# Side-chain recognition between an antibody Fv and ribosomal protein uS15

A lone phenylalanine is the only aromatic residue in the largely polar, helical site examined here. The site belongs to small ribosomal subunit protein uS15 from Leptospira biflexa serovar Patoc, and the binder is an antibody Fv. All structures and binding effects described here are computed predictions, and none has been measured.

Target sequence: MITKEQKQQIIATFGSKPNDTGSAEVQIALLDSRIKDLTEHFKANKKDFHSRRGLIAMVNQRKSLLEYLKRSNLESYKKLIEKLGLRK

Starting Fv: VH: QVQLVQSGAEVKKPGASVKVSCKASGYTFALYTMHWVRQAPGQGLEWMGRILVIWNAAKYAPRLQDRVTMTRDTSTSTVYMELSSLRSEDTAVYYCARTENSPMQYWGQGTTVTVSS VL: DVVMTQSPLSLPVTLGQPASISCKSSQSVDPKSGLTYLNWFQQRPGQSPRRLIYEISNRSSGVPDRFSGSGSGTDFTLKISRVEAEDVGVYYCMQTNLYVYTFGQGTRLEIK

Binder residues are marked HC (heavy chain) or LC (light chain), and unmarked residues belong to the target. Numbering runs sequentially along each chain. Each variant is built on and compared with the parent sequence, the best design up to that point.

## 1. HC W55Q + HC K59S

HC Trp55 and HC Lys59 lie in CDR-H2, but the starting Fv cannot be placed reliably on the target, so their partners are unknown. The variant scores below the parent sequence and is dropped. Its placement is also uncertain, so no contact explains the cost of removing an aromatic ring and a positive charge together.

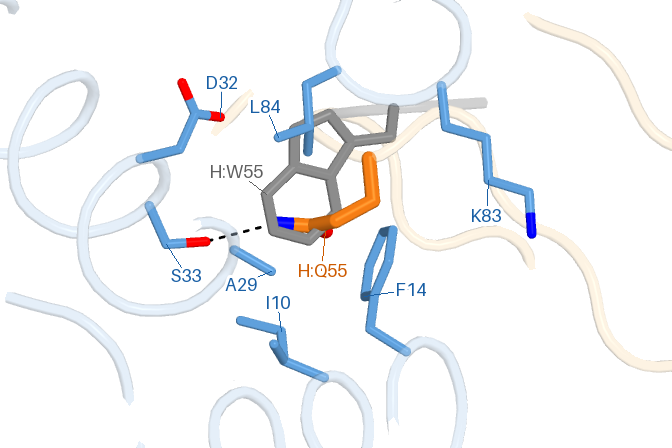
HC W55Q is shown with the old side chain in gray, the new one in orange and target residues, including Phe14, Asp32 and Leu84, in blue. The close-ups each come from a single predicted structure, whose polar contacts are dashed; the discussion ignores those that don't recur across predictions.

## 2. LC G34V

A branched side chain is added at LC Gly34 in CDR-L1, whose contacts are likewise unknown. The variant scores about level with the parent sequence, which is retained. There is still no dependable binding geometry to interpret.

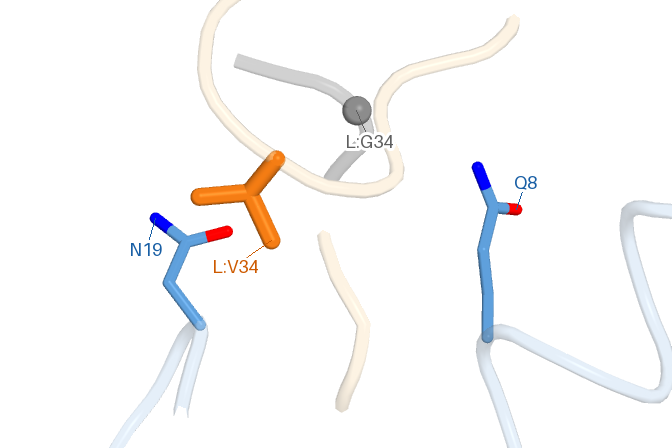
LC G34V is shown with target Gln8 and Asn19.

## 3. HC V53F + LC L35N

These swaps enlarge HC Val53 in CDR-H2 and make LC Leu35 in CDR-L1 polar, with no known partners for either. The pair scores below the parent sequence and is set aside. The complex remains ill defined and offers no structural reason.

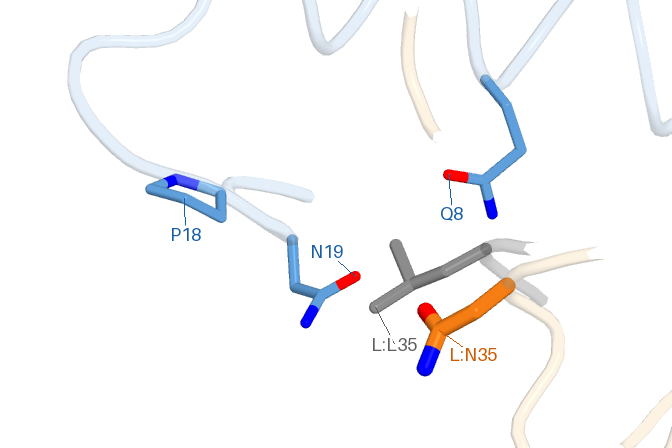
LC L35N appears with target Gln8, Pro18 and Asn19.

## 4. LC L98N

LC Leu98 in CDR-L3, which has no assignable contacts, becomes an amide of similar size. This variant scores above the parent sequence and replaces it. The Fv now adopts a well-defined position, with LC Asn98 grazing Gln9, Ala12 and Pro18. Such light contact suggests a partly exposed spot, where a polar group may be more comfortable than a hydrocarbon or may favor a different loop shape.

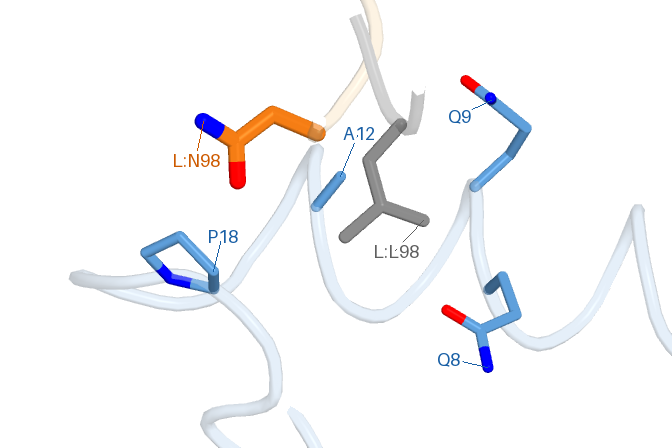
LC L98N is drawn with target Gln8, Gln9, Ala12 and Pro18.

## 5. HC I54R + HC W55Y

In CDR-H2, HC Ile54 rests on Lys36. HC Trp55 covers Ile10, Phe14, Ala29, Asp32, Ser33 and Leu84, and hydrogen-bonds to Asp32. The double swap scores above the parent sequence and is carried forward.

HC Arg54 still lies against Lys36 and adds a salt bridge to Asp37. HC Tyr55 packs against Phe14, Asp32 and Leu84, with hydrogen bonds to Asp32 and the Ser33 backbone. The new polar pairings plausibly outweigh the smaller ring and a lost bond from the LC Ser33 backbone to Asn19, although neither swap can be credited alone.

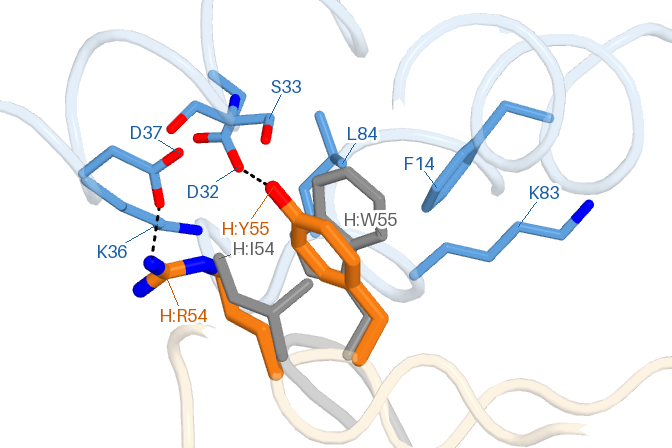
HC I54R + HC W55Y are shown with target Phe14, Asp32, Ser33, Lys36, Asp37 and Leu84.

## 6. HC A57V + LC Y99F

HC Ala57 in CDR-H2 just reaches Thr13, while LC Tyr99 in CDR-L3 sits against Ala12. The result scores below the parent sequence, and neither swap is kept. HC Val57 presses on Thr13 and LC Phe99 adds Gln8, but packing is lost between HC Leu31 and Asp37 and between LC Tyr101 and Glu5. The local gains may come at the expense of fit elsewhere.

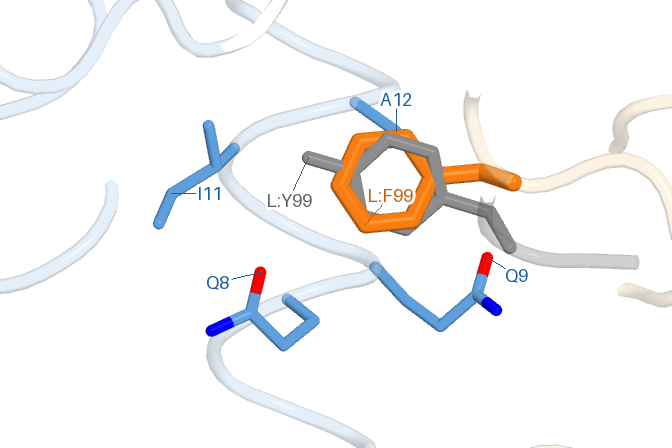
LC Y99F appears with target Gln8, Gln9, Ile11 and Ala12.

## 7. HC R54L + LC Y101E

HC Arg54 pairs with Asp37, and LC Tyr101 in CDR-L3 packs against and hydrogen-bonds to Glu5 and Gln9. Swapping both gives a variant that scores below the parent sequence and is discarded. HC Leu54 touches Ser33 and Lys36 but cannot form a salt bridge, while LC Glu101 brings a negative charge close to Glu5. Both changes probably weaken the predicted electrostatic match.

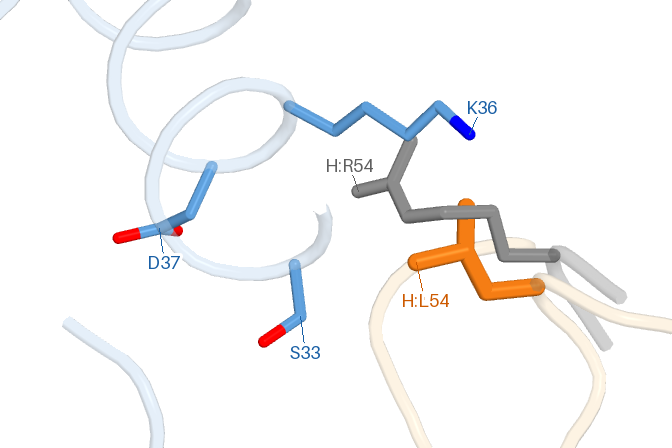
HC R54L is drawn with target Ser33, Lys36 and Asp37.

## 8. HC A57L + HC N101D

HC Ala57 makes only glancing contact with Thr13, as HC Asn101 in CDR-H3 does with Thr3. This combination scores above the parent sequence and takes its place. HC Leu57 spans Thr13, Phe14 and Lys83, whereas HC Asp101 merely brushes Thr3 and Glu5. Burial of more nonpolar surface by the longer side chain is a reasonable explanation, but the two effects are not separated.

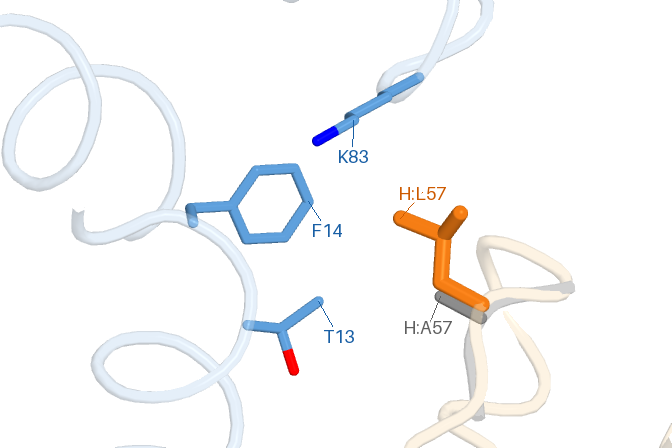
HC A57L is shown with target Thr13, Phe14 and Lys83.

## 9. LC L35N + LC Y99F

LC Leu35 leans on Gln8, and LC Tyr99 on Ala12. The variant scores below the parent sequence, which stands. LC Asn35 only skims Lys4 and Gln8, while LC Phe99 contacts Gln8, Gln9 and Ala12. Elsewhere, HC Arg50 loses its bond to the Gln9 backbone and HC Leu57 leaves Lys83, which may contribute to the decline.

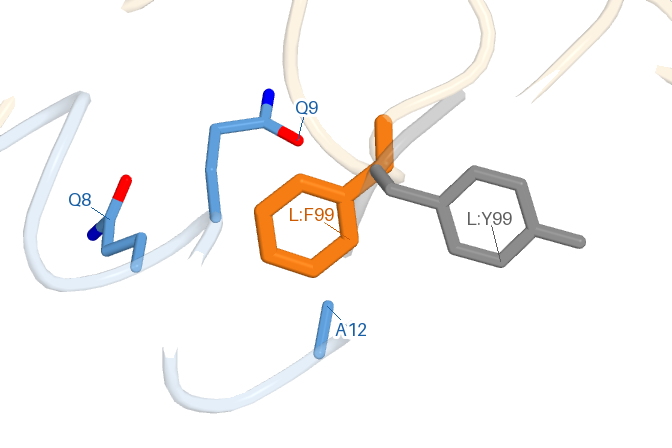
LC Y99F is drawn with target Gln8, Gln9 and Ala12.

## 10. HC R54N + LC L35H

HC Arg54 engages Lys36 and Asp37, and LC Leu35 rests against Gln8. With both replaced, the design scores far below the parent sequence and is rejected. LC His35 gains a hydrogen bond to Gln8, but the short, neutral HC Asn54 gives up Asp37 and hardly reaches Lys36. HC Arg50 also loses its bond to the Gln9 backbone and HC Leu52 lifts off Gln9 and Ile10, suggesting a wider loosening of CDR-H2.

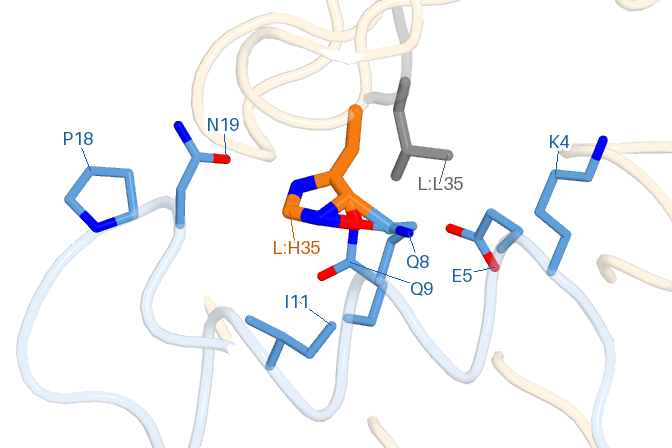
LC L35H appears with target residues including Lys4, Gln8 and Asn19.

## 11. HC D101S

HC Asp101, in marginal contact with Thr3 and Glu5, becomes serine. The variant is roughly even with the parent sequence, so aspartate stays. HC Ser101 grazes Thr3, Lys4 and Glu5, and LC Tyr101 loses its bond to Gln9. The negative charge seems to matter little in this setting.

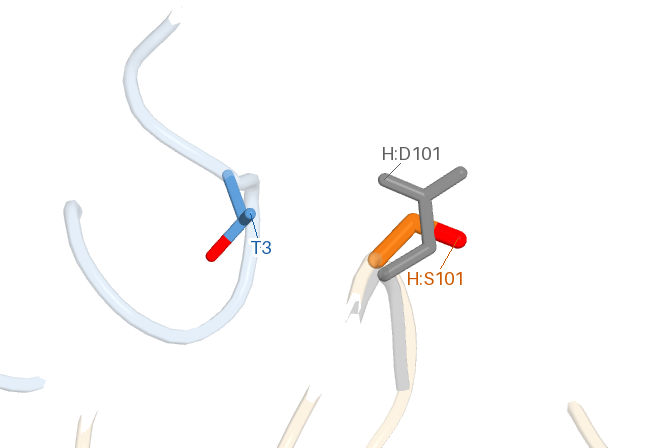
HC D101S is shown with target Thr3.

## 12. HC Y55E + LC N98V

HC Tyr55 lies on Phe14 and Leu84 while bonding to Asp32 and the Ser33 backbone. LC Asn98 lightly meets Gln9, Ala12 and Pro18. The swaps score far below the parent sequence and are not retained.

The Fv no longer has a reliable position. Glutamate would remove aromatic packing and could repel Asp32, while valine restores the nonpolar character that LC position 98 has in the poorly defined early complexes. Either or both could be responsible.

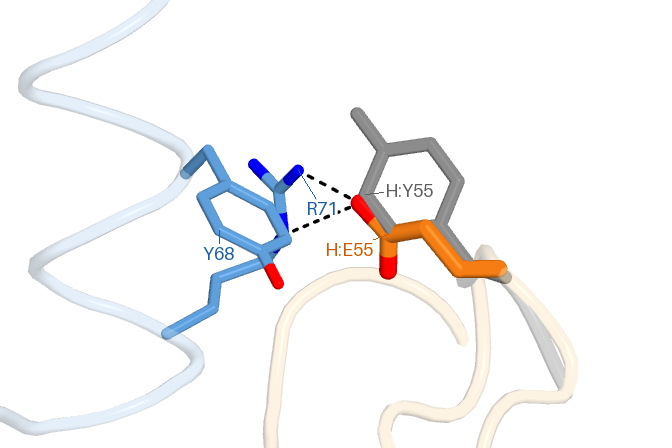
HC Y55E is shown with target Tyr68 and Arg71, with the old binder overlaid on the new pose.

## 13. HC L57V + HC T99S

HC Leu57 contacts Thr13, Phe14 and Lys83, and HC Thr99 in CDR-H3 abuts Glu5. The variant scores about the same as the parent sequence and is not adopted. HC Ser99 adds a hydrogen bond to Glu5, but HC Val57 reaches only Thr13, and the salt bridge from HC Arg54 to Asp37 disappears. Gains and losses may cancel.

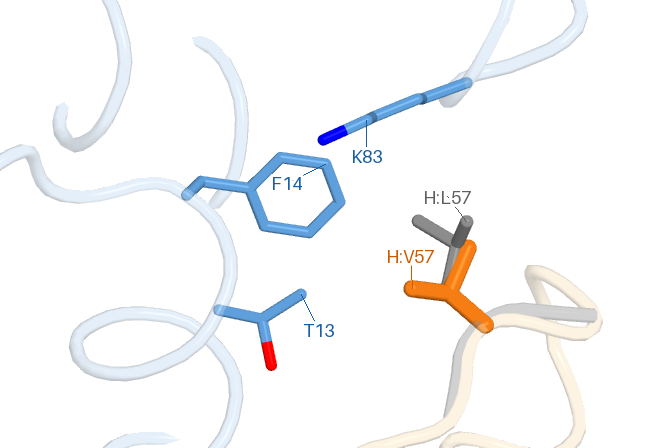
HC L57V appears with target Thr13, Phe14 and Lys83.

## 14. HC L31S + HC T99S

HC Leu31 in CDR-H1 lies against Asp37 and bonds to Gln6 through its own backbone, while HC Thr99 touches Glu5. The two serines together score above the parent sequence, and both are carried forward.

HC Ser31 hydrogen-bonds to Asp37, HC Ser99 does the same with Glu5, and HC Asp101 settles against Lys4. A small hydroxyl donor probably suits a carboxylate better than leucine does, and serine may orient that donor more freely than threonine. The share of each swap is unresolved.

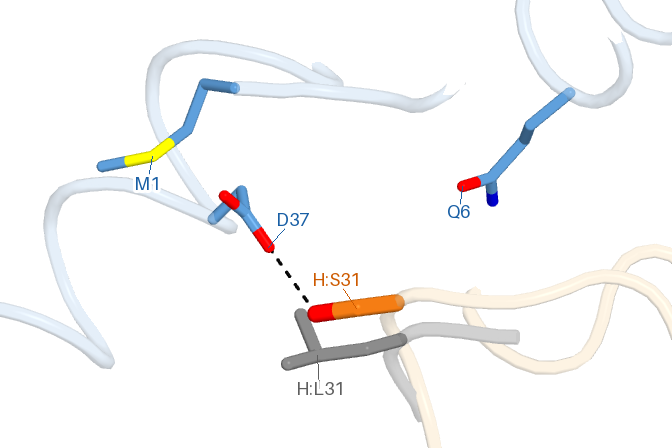
HC L31S is drawn with target Met1, Gln6 and Asp37.

## 15. HC R54L + HC D101S

HC Arg54 lies along Lys36 and pairs with Asp37. HC Asp101 now packs against Lys4 and bonds to the backbone of Lys4 and Glu5. This variant scores far below the parent sequence and is dropped.

HC Leu54 contacts Ser33 and Lys36 without the salt bridge, HC Ser101 keeps only the main-chain bond to Glu5, and HC Ser31 releases Asp37. Variant 11 points to the arginine as the greater loss, although the aspartate is more engaged in this parent sequence.

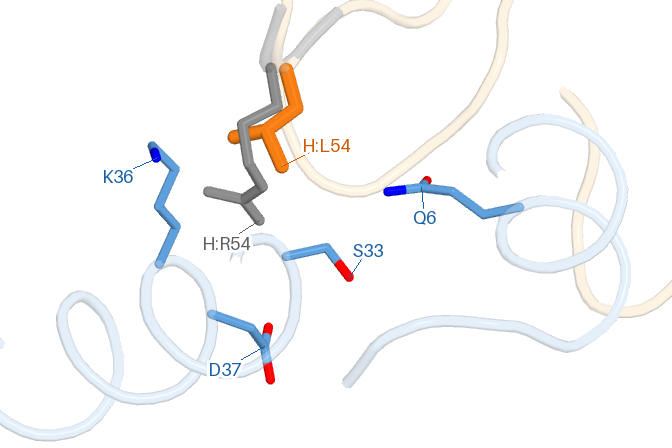
HC R54L is shown with target Gln6, Ser33, Lys36 and Asp37.

## 16. HC P103K

HC Pro103 in CDR-H3 sits against Glu5. Lysine here scores below the parent sequence, so proline remains. HC Lys103 still touches Glu5 and bonds to Gln8, but forms no salt bridge. Among other rearrangements, HC Thr33 loses its bond to Glu5 and HC Tyr32 leaves Thr3. Proline's rigidity may help hold the neighboring loops in register.

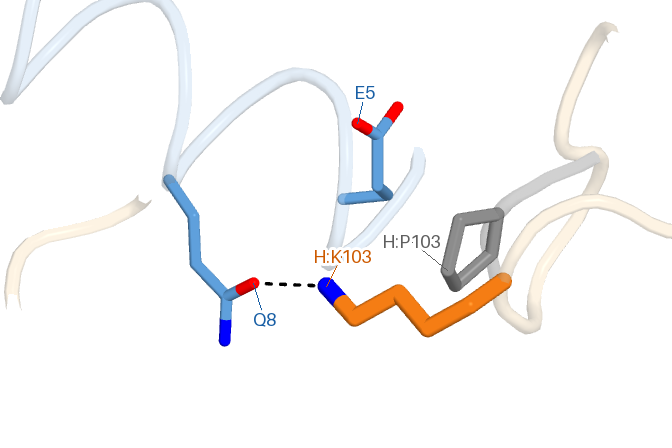
HC P103K appears with target Glu5 and Gln8.

## 17. HC S99Y + LC L35N

HC Ser99 hydrogen-bonds to Glu5, whereas LC Leu35 now has no consistent partner. The pair scores below the parent sequence and is not kept. LC Asn35 bonds to Gln8, but HC Tyr99 scarcely meets Glu5, and HC Thr33 loses its bond to that residue. The ring is probably too bulky to place its hydroxyl where serine does, though the LC swap may also contribute.

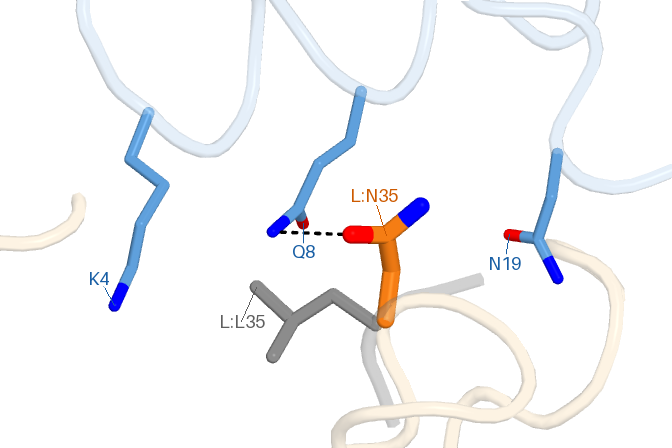
LC L35N is drawn with target Lys4, Gln8 and Asn19.

## 18. HC R54K

HC Arg54, packed against Lys36 and Asp37 and salt-bridged to the latter, becomes lysine. The variant scores far below the parent sequence, which keeps its arginine. HC Lys54 preserves the salt bridge, yet the Fv shifts, separating HC Ser31 from Asp37, HC Tyr32 from Thr3 and HC Thr33 from Glu5. Charge alone appears insufficient, and arginine's reach and flat guanidinium group may help set the binding orientation.

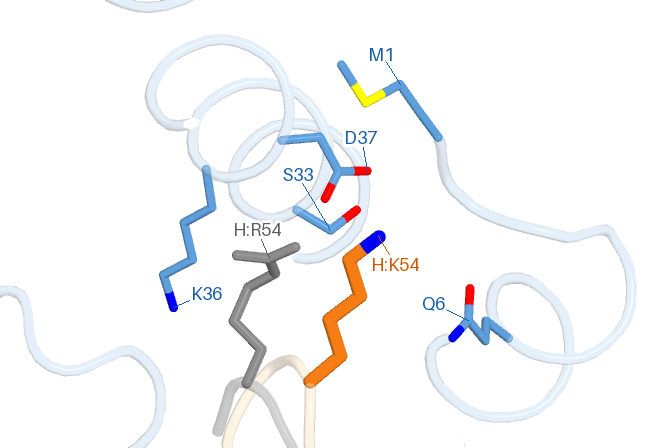
HC R54K is shown with target Met1, Gln6, Ser33, Lys36 and Asp37.

## What the predictions favor

Variant 14 is the best design overall, scoring far above the starting Fv with a confidently modelled interface. It carries HC L31S + HC I54R + HC W55Y + HC A57L + HC T99S + HC N101D + LC L98N.

Final Fv: VH: QVQLVQSGAEVKKPGASVKVSCKASGYTFASYTMHWVRQAPGQGLEWMGRILVRYNLAKYAPRLQDRVTMTRDTSTSTVYMELSSLRSEDTAVYYCARSEDSPMQYWGQGTTVTVSS VL: DVVMTQSPLSLPVTLGQPASISCKSSQSVDPKSGLTYLNWFQQRPGQSPRRLIYEISNRSSGVPDRFSGSGSGTDFTLKISRVEAEDVGVYYCMQTNNYVYTFGQGTRLEIK

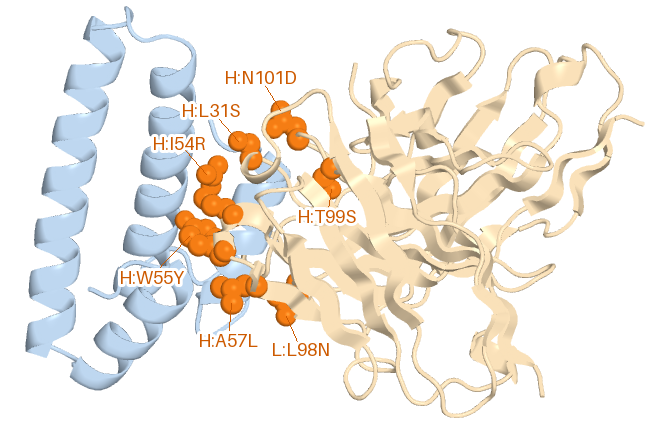
The final complex is shown with the target in pale blue, the binder in pale orange and side chains that differ from the start as orange spheres.

The predictions favor well-placed hydrogen-bond donors around the target's acidic residues. Asp37 takes HC Arg54 and the small hydroxyl of HC Ser31. Glu5 is ringed by HC Thr33, HC His35, HC Ser99 and LC Tyr101, with HC Pro103 packed alongside. Nearby, HC Arg50 bonds to Gln9 and Thr13, and LC Glu55 forms a salt bridge with Lys4.

Around Phe14, the models favor an aromatic ring that can also bond to Asp32, as HC Tyr55 does, supported by the aliphatic reach of HC Leu52 and HC Leu57. At the rim near Pro18, LC position 98 does better with asparagine than with leucine.

The clearest changes to avoid are replacing HC Arg54, even with lysine, and exchanging HC Pro103 for lysine. Paired swaps also argue, less directly, against acidic side chains at HC position 55 or LC position 101, bulk at HC position 99, and the swaps LC L35N and LC Y99F. Predicted binding to this site seems to depend on side-chain shape as well as charge, and a new contact is worth little if it unsettles those around it.